The surface this binder covers is a patch of beta strands and bordering loops on a glyoxalase/fosfomycin resistance/dioxygenase domain-containing protein from Sordariomycetes. The 72-residue minibinder meets it mainly through its first and third helices. Nothing here is measured: structures and outcomes alike are computed predictions.

Target: MPSGGLEQTPPASSQARDDPGLQQRAGPTAARDSAPSSTTTLSAATPKLQSICPVFSTSDLDRWLDHYRTLGFDVDRYGDEYGFARLDGIEIHVSVNPDHDPATTAGCAYVRVDDADALHARWSTVEGGRGPAPVDTSYGLREGGHLDPDGNLIRYGSSITRPAQEEGA

Starting binder: MDIKKLRHDVGKAETPEEIREMQRIVSDLIDELEAEEDKSLETISMLITLEFFQNMLRSFLKEAEEEERRRQ

Here is the predicted structure of the unmutated complex.
Amino acid sequence: MPSGGLEQTPPASSQARDDPGLQQRAGPTAARDSAPSSTTTLSAATPKLQSICPVFSTSDLDRWLDHYRTLGFDVDRYGDEYGFARLDGIEIHVSVNPDHDPATTAGCAYVRVDDADALHARWSTVEGGRGPAPVDTSYGLREGGHLDPDGNLIRYGSSITRPAQEEGA
Amino acid sequence: MDIKKLRHDVGKAETPEEIREMQRIVSDLIDELEAEEDKSLETISMLITLEFFQNMLRSFLKEAEEEERRRQ
Repeated sequence: MPSGGLEQTPPASSQARDDPGLQQRAGPTAARDSAPSSTTTLSAATPKLQSICPVFSTSDLDRWLDHYRTLGFDVDRYGDEYGFARLDGIEIHVSVNPDHDPATTAGCAYVRVDDADALHARWSTVEGGRGPAPVDTSYGLREGGHLDPDGNLIRYGSSITRPAQEEGA
Repeated sequence: MDIKKLRHDVGKAETPEEIREMQRIVSDLIDELEAEEDKSLETISMLITLEFFQNMLRSFLKEAEEEERRRQ
């Protein structure tokens, strides 16, 4: 029987991609400038990171999955203790924790989106969540947020108008 | 101050009175941090987070006031 500290992701073979680093070494013409000082020496000898998925917490897997499906995610589960939500190449996981406490175990993730207002318009109609309408922030993003029924927070931001432009202060 | 606890307290504020009290708390924290003359990265990060909490509370107050209007 699994213990409490469950980190069971999908079956280990779920990284189905055999992407062995298909990169062509050696430029046909020129080089491959392996200047490890700027790339990092760690990258030269260590595996490459490929993606990151936030792992949120819930005390009620069905409710969490239903909420994310209503937000527009394709949802799935592995047993009764772990769930997944996927949308547009973003993947969020959830671990079932009977002792879940929004003040201590709820997670937070930041999502870049092309249109924060459009996302708010879709997500603000979904029961069980709360979050502010997007505003232009002092750090150059138009940002909103969504707090799910377990207290997990998705902050999301889009570019205000144009990339790399001097904005009014 | 524990940011996760503050986020939780902000997220659970429901009545206009609760929300306004949280607004006062967040505003006082912002004023205190902005008074620092040479802000560390930690202080700047905190100010960004508190700005987001202000935005949340502003939206929550709007909802709560609309709900009170419907109940009369």

Each mutant is made from, and compared with, the incumbent, the best design so far. Substitutions are always in the binder.

Mutant 1 changes K to I at position 4, in helix 1, where lysine rests against target T104 and hydrogen-bonds to its backbone. Is it predicted to bind less or more avidly than the starting binder?

Result: More avidly, and it becomes the incumbent. Isoleucine gives up the hydrogen bond but packs against target A103 and T104. Binder R7 also gains contact with target L147 and hydrogen bonds to the G107 and G151 backbones, suggesting that the helix seats better.

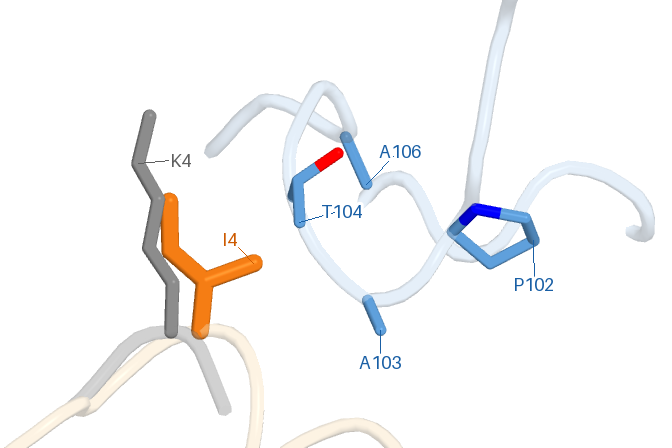
K to I at position 4 beside target A103 and T104, with the old side chain gray, the new one orange and target residues blue. Dashes in these pictures mark polar contacts in a single prediction; the text follows the consensus of the predictions, so the two can differ.

Mutant 2 changes V to D at position 10, in helix 1, and F to K at position 60, in helix 3. The valine grazes target R130, while the phenylalanine lies against R130 and G131. Should we expect a gain of binding?

Result: No, predicted binding falls sharply, and no reliable pose emerges. Replacing nonpolar side chains with charges may spoil packing around target R130, but neither substitution can be singled out.

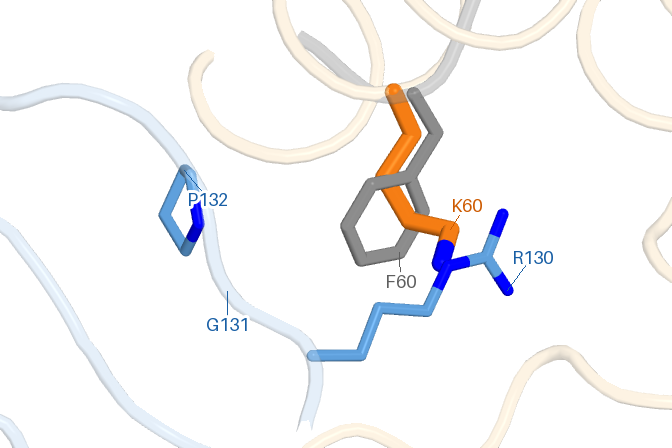
F to K at position 60, with the mutant laid onto the earlier pose near target R130, G131 and P132.

Mutant 3 changes I to V at position 4 and R to P at position 7, both in helix 1. The isoleucine touches target A103 and T104. The arginine contacts target L147 and L153 and hydrogen-bonds to the A106, G107 and G151 backbones. Where does predicted binding stand relative to the incumbent?

Result: Far behind, with no dependable placement. Proline cannot make arginine's hydrogen bonds and probably distorts the helix, though the smaller valine may contribute.

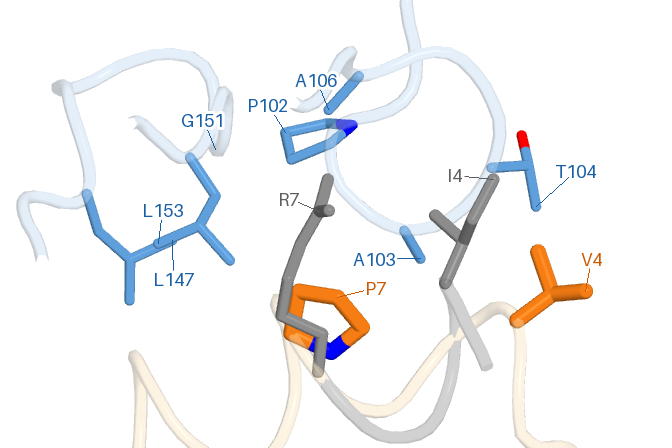
I to V at position 4 and R to P at position 7, near target T104, A106 and L153.

Mutant 4 changes I to Y at position 48, where helix 3 meets target Y139. Is it predicted to bind less or more avidly?

Result: About equally avidly, so the incumbent stays. Tyrosine also packs against target Y139, apparently doing much the same job.

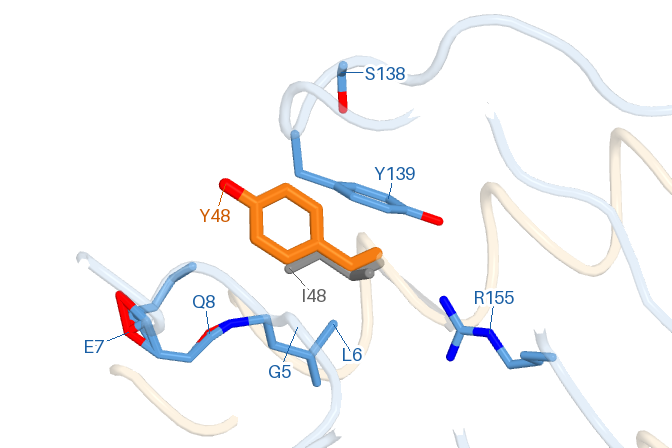
I to Y at position 48, near target S138, Y139 and R155.

Mutant 5 changes F to R at position 60, replacing the ring that lies against target R130 and G131. Does this count as a predicted gain of binding?

Result: No, it is a large predicted loss, and the pose is uncertain. Arginine may be repelled by target R130 while sacrificing the ring's packing, an explanation that also fits the earlier lysine.

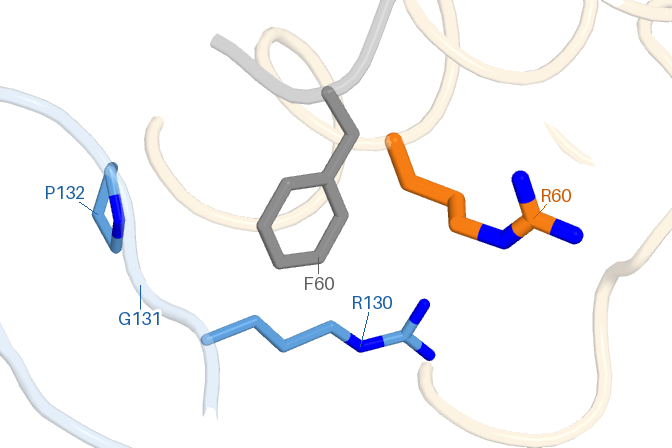
F to R at position 60, near target R130, G131 and P132.

Mutant 6 changes N to K at position 55, a helix 3 residue touching target V135. Where does it stand in modelled binding?

Result: Behind the incumbent. Lysine still touches target V135, but binder I48 loses target Y139, and binder F52 loses target E143 and G145. The longer side chain may nudge helix 3 out of place.

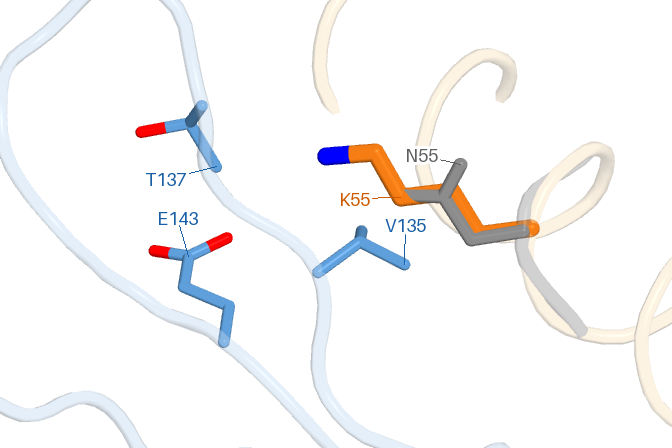
N to K at position 55, near target V135, T137 and E143.

Mutant 7 changes F to E at position 52, in helix 3. The phenylalanine nestles among target P132, E143, G144, G145, L153 and R155. Should we expect less or more avid binding?

Result: Far less avid in the prediction, with no trustworthy pose. Glycines leave room for a ring to lie close against a strand. Glutamate probably fills that space poorly and brings a like charge near target E143.

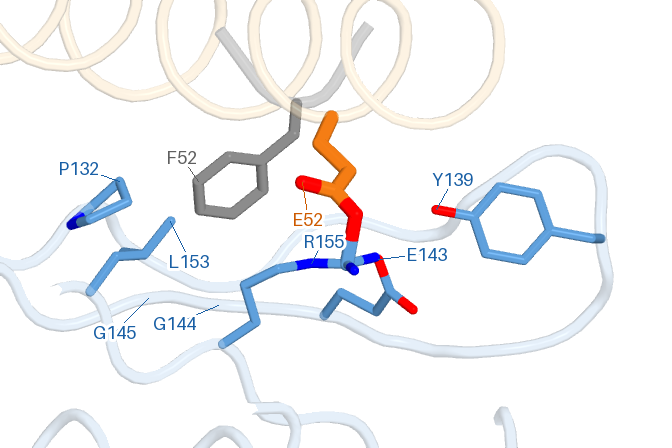
F to E at position 52, near target E143, G144, G145 and R155.

Mutant 8 changes R to Q at position 7 and I to Y at position 48. The arginine bonds to the target backbone at A106, G107 and G151 and touches L147 and L153; the isoleucine meets target Y139. Is a gain of binding predicted?

Result: Yes, and both substitutions join I4 in the new incumbent. Glutamine keeps the bonds to target G107 and G151 and the L153 contact. Tyrosine packs against target Y139, as binder E51 now does. Since tyrosine alone was neutral, the gain plausibly comes from glutamine, which bonds without burying a charge, or from the pairing.

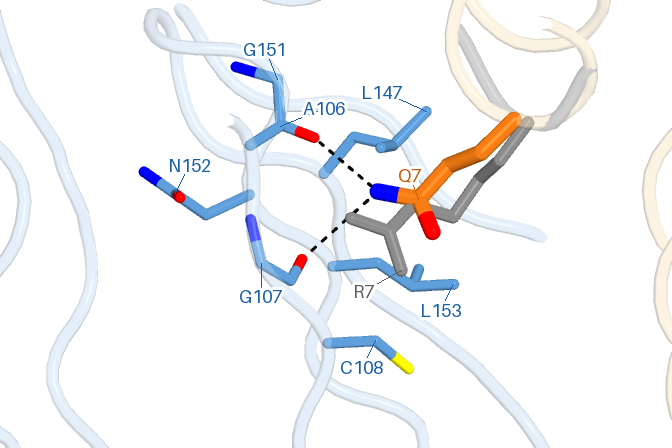
R to Q at position 7, with the old binder laid onto the new pose near target G107, G151 and L153.

Mutant 9 changes K to Q at position 5, in helix 1, and Y to K at position 48. Binder K5 shares a backbone-to-backbone hydrogen bond with target A103, and the tyrosine leans on target Y139. Where does predicted binding stand now?

Result: Behind the incumbent. Glutamine only brushes target A103, while the new lysine keeps contact with target Y139 and bonds to it through its own backbone. Either the weakened A103 contact or the missing ring could be responsible.

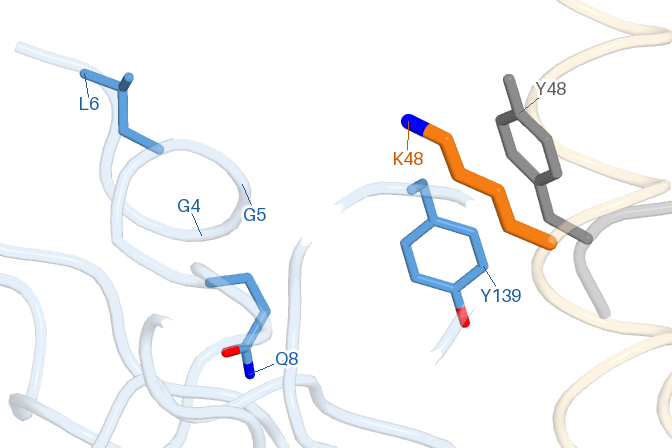
Y to K at position 48, near target Y139.

Mutant 10 changes H to Y at position 8, in helix 1, and I to V at position 19, in helix 2. The histidine covers target P102 and A103; the isoleucine just reaches target R130. Is modelled binding less or more avid?

Result: About the same, and neither substitution is kept. Tyrosine covers the same residues, and valine makes no consistent target contact. One ring seems able to replace the other.

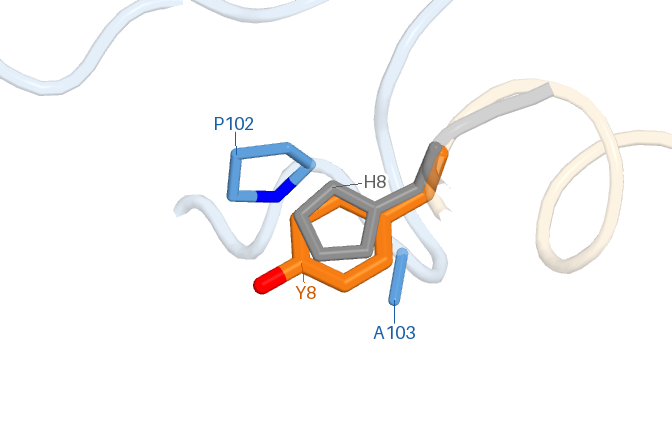
H to Y at position 8, near target P102 and A103.

Mutant 11 changes F to W at position 52, whose ring sits over target E143, G144 and G145, between P132, L153 and R155. Should this be considered a predicted gain of binding?

Result: No, predicted binding drops steeply. Tryptophan hydrogen-bonds to target E143 but loses P132 and G144. Although binder F60 picks up target P132, binder E51 loses target Y139 and its bond to the S138 backbone. The larger ring probably fits poorly and shifts the helix.

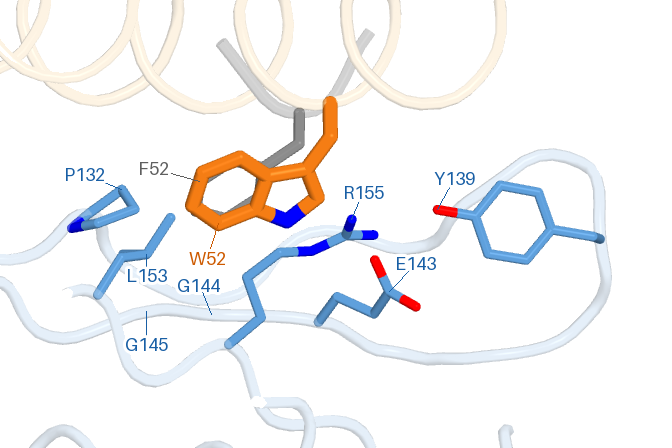
F to W at position 52, near target P132, E143, G145 and R155.

Mutant 12 changes F to V at position 52, replacing the ring in that same glycine-lined hollow. Where does it fall in predicted binding?

Result: Far behind the incumbent. Valine reaches only target R155, suggesting that a nonpolar side chain also needs sufficient size here.

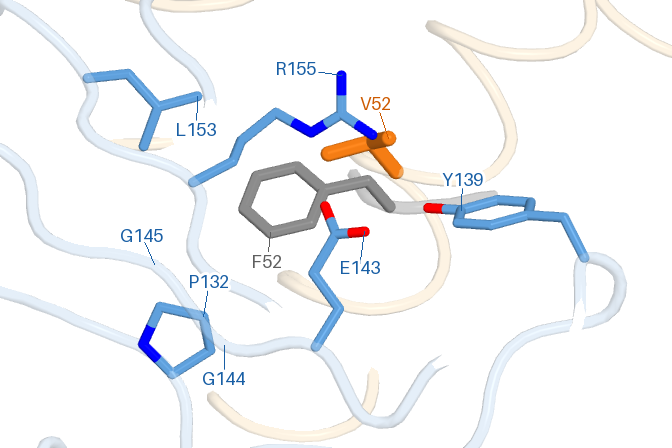
F to V at position 52, near target G144, G145, L153 and R155.

Mutant 13 changes G to E at position 11, in helix 1, where the binder's backbone hydrogen-bonds to target R130. Is it expected to bind less or more avidly?

Result: Much less avidly. Glutamate keeps that bond and touches target L147, but the bonds from binder Q7 to target G107 and binder A13 to target R130 disappear. The added side chain may prevent a close approach.

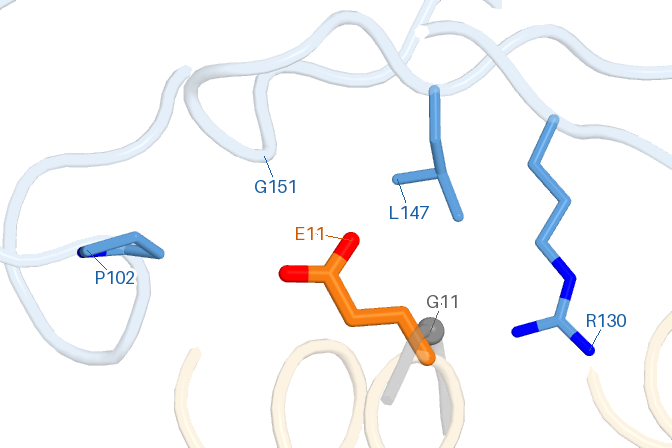
G to E at position 11, near target R130, L147 and G151.

Mutant 14 changes V to L at position 10 and I to M at position 19. Both original residues only skim target R130. Does it gain binding in the prediction?

Result: No, it loses heavily. Both replacements still skim target R130, so the contacts do not explain the loss. Packing between the binder's own helices may suffer.

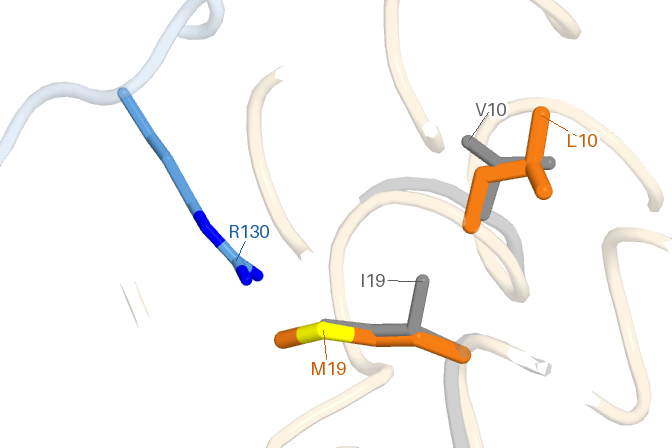
V to L at position 10 and I to M at position 19, near target R130.

Mutant 15 changes I to M at position 4 and F to W at position 52. In the incumbent, the isoleucine touches target T104 and A106, and the phenylalanine fills the hollow over target G144 and G145. Where does its predicted binding stand?

Result: Far behind. Methionine keeps only target A106, and tryptophan loses target E143 and L153. Binder Q7 loses its bond to target G107, and binder E51 again loses target Y139 and the S138 backbone. Tryptophan alone was very costly and could account for this, leaving methionine's effect unknown.

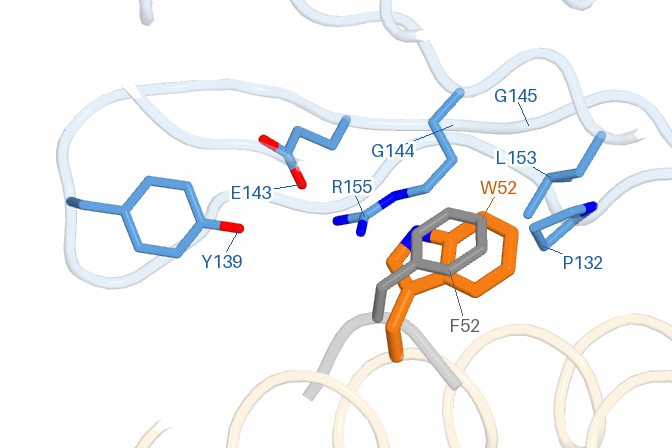
F to W at position 52, near target P132, G144, G145 and R155.

The best design overall is mutant 8, predicted to bind far better than the start. It carries K to I at position 4, R to Q at position 7 and I to Y at position 48.

Final binder: MDIIKLQHDVGKAETPEEIREMQRIVSDLIDELEAEEDKSLETISMLYTLEFFQNMLRSFLKEAEEEERRRQ

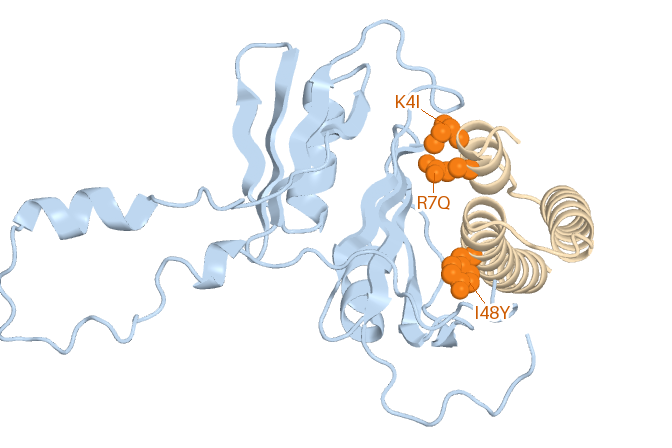
The final complex, with the target pale blue, the binder pale orange and side chains that differ from the start as orange spheres.

On binder helix 3, the predictions favor phenylalanine at position 52, over target G144 and G145, where smaller, larger and acidic replacements all fare badly. They also favor phenylalanine over a positive charge at position 60, beside target R130, and asparagine over lysine at position 55. Position 48 accepts isoleucine or tyrosine against target Y139.

On helix 1, they favor nonpolar isoleucine at position 4 and a side chain at position 7 that donates hydrogen bonds to the target backbone, with glutamine doing best alongside binder Y48. Position 8 appears to accept histidine or tyrosine, while position 11 is best left as glycine. The predictions discourage proline in this helix and changes to binder V10, although both warnings rest on paired substitutions.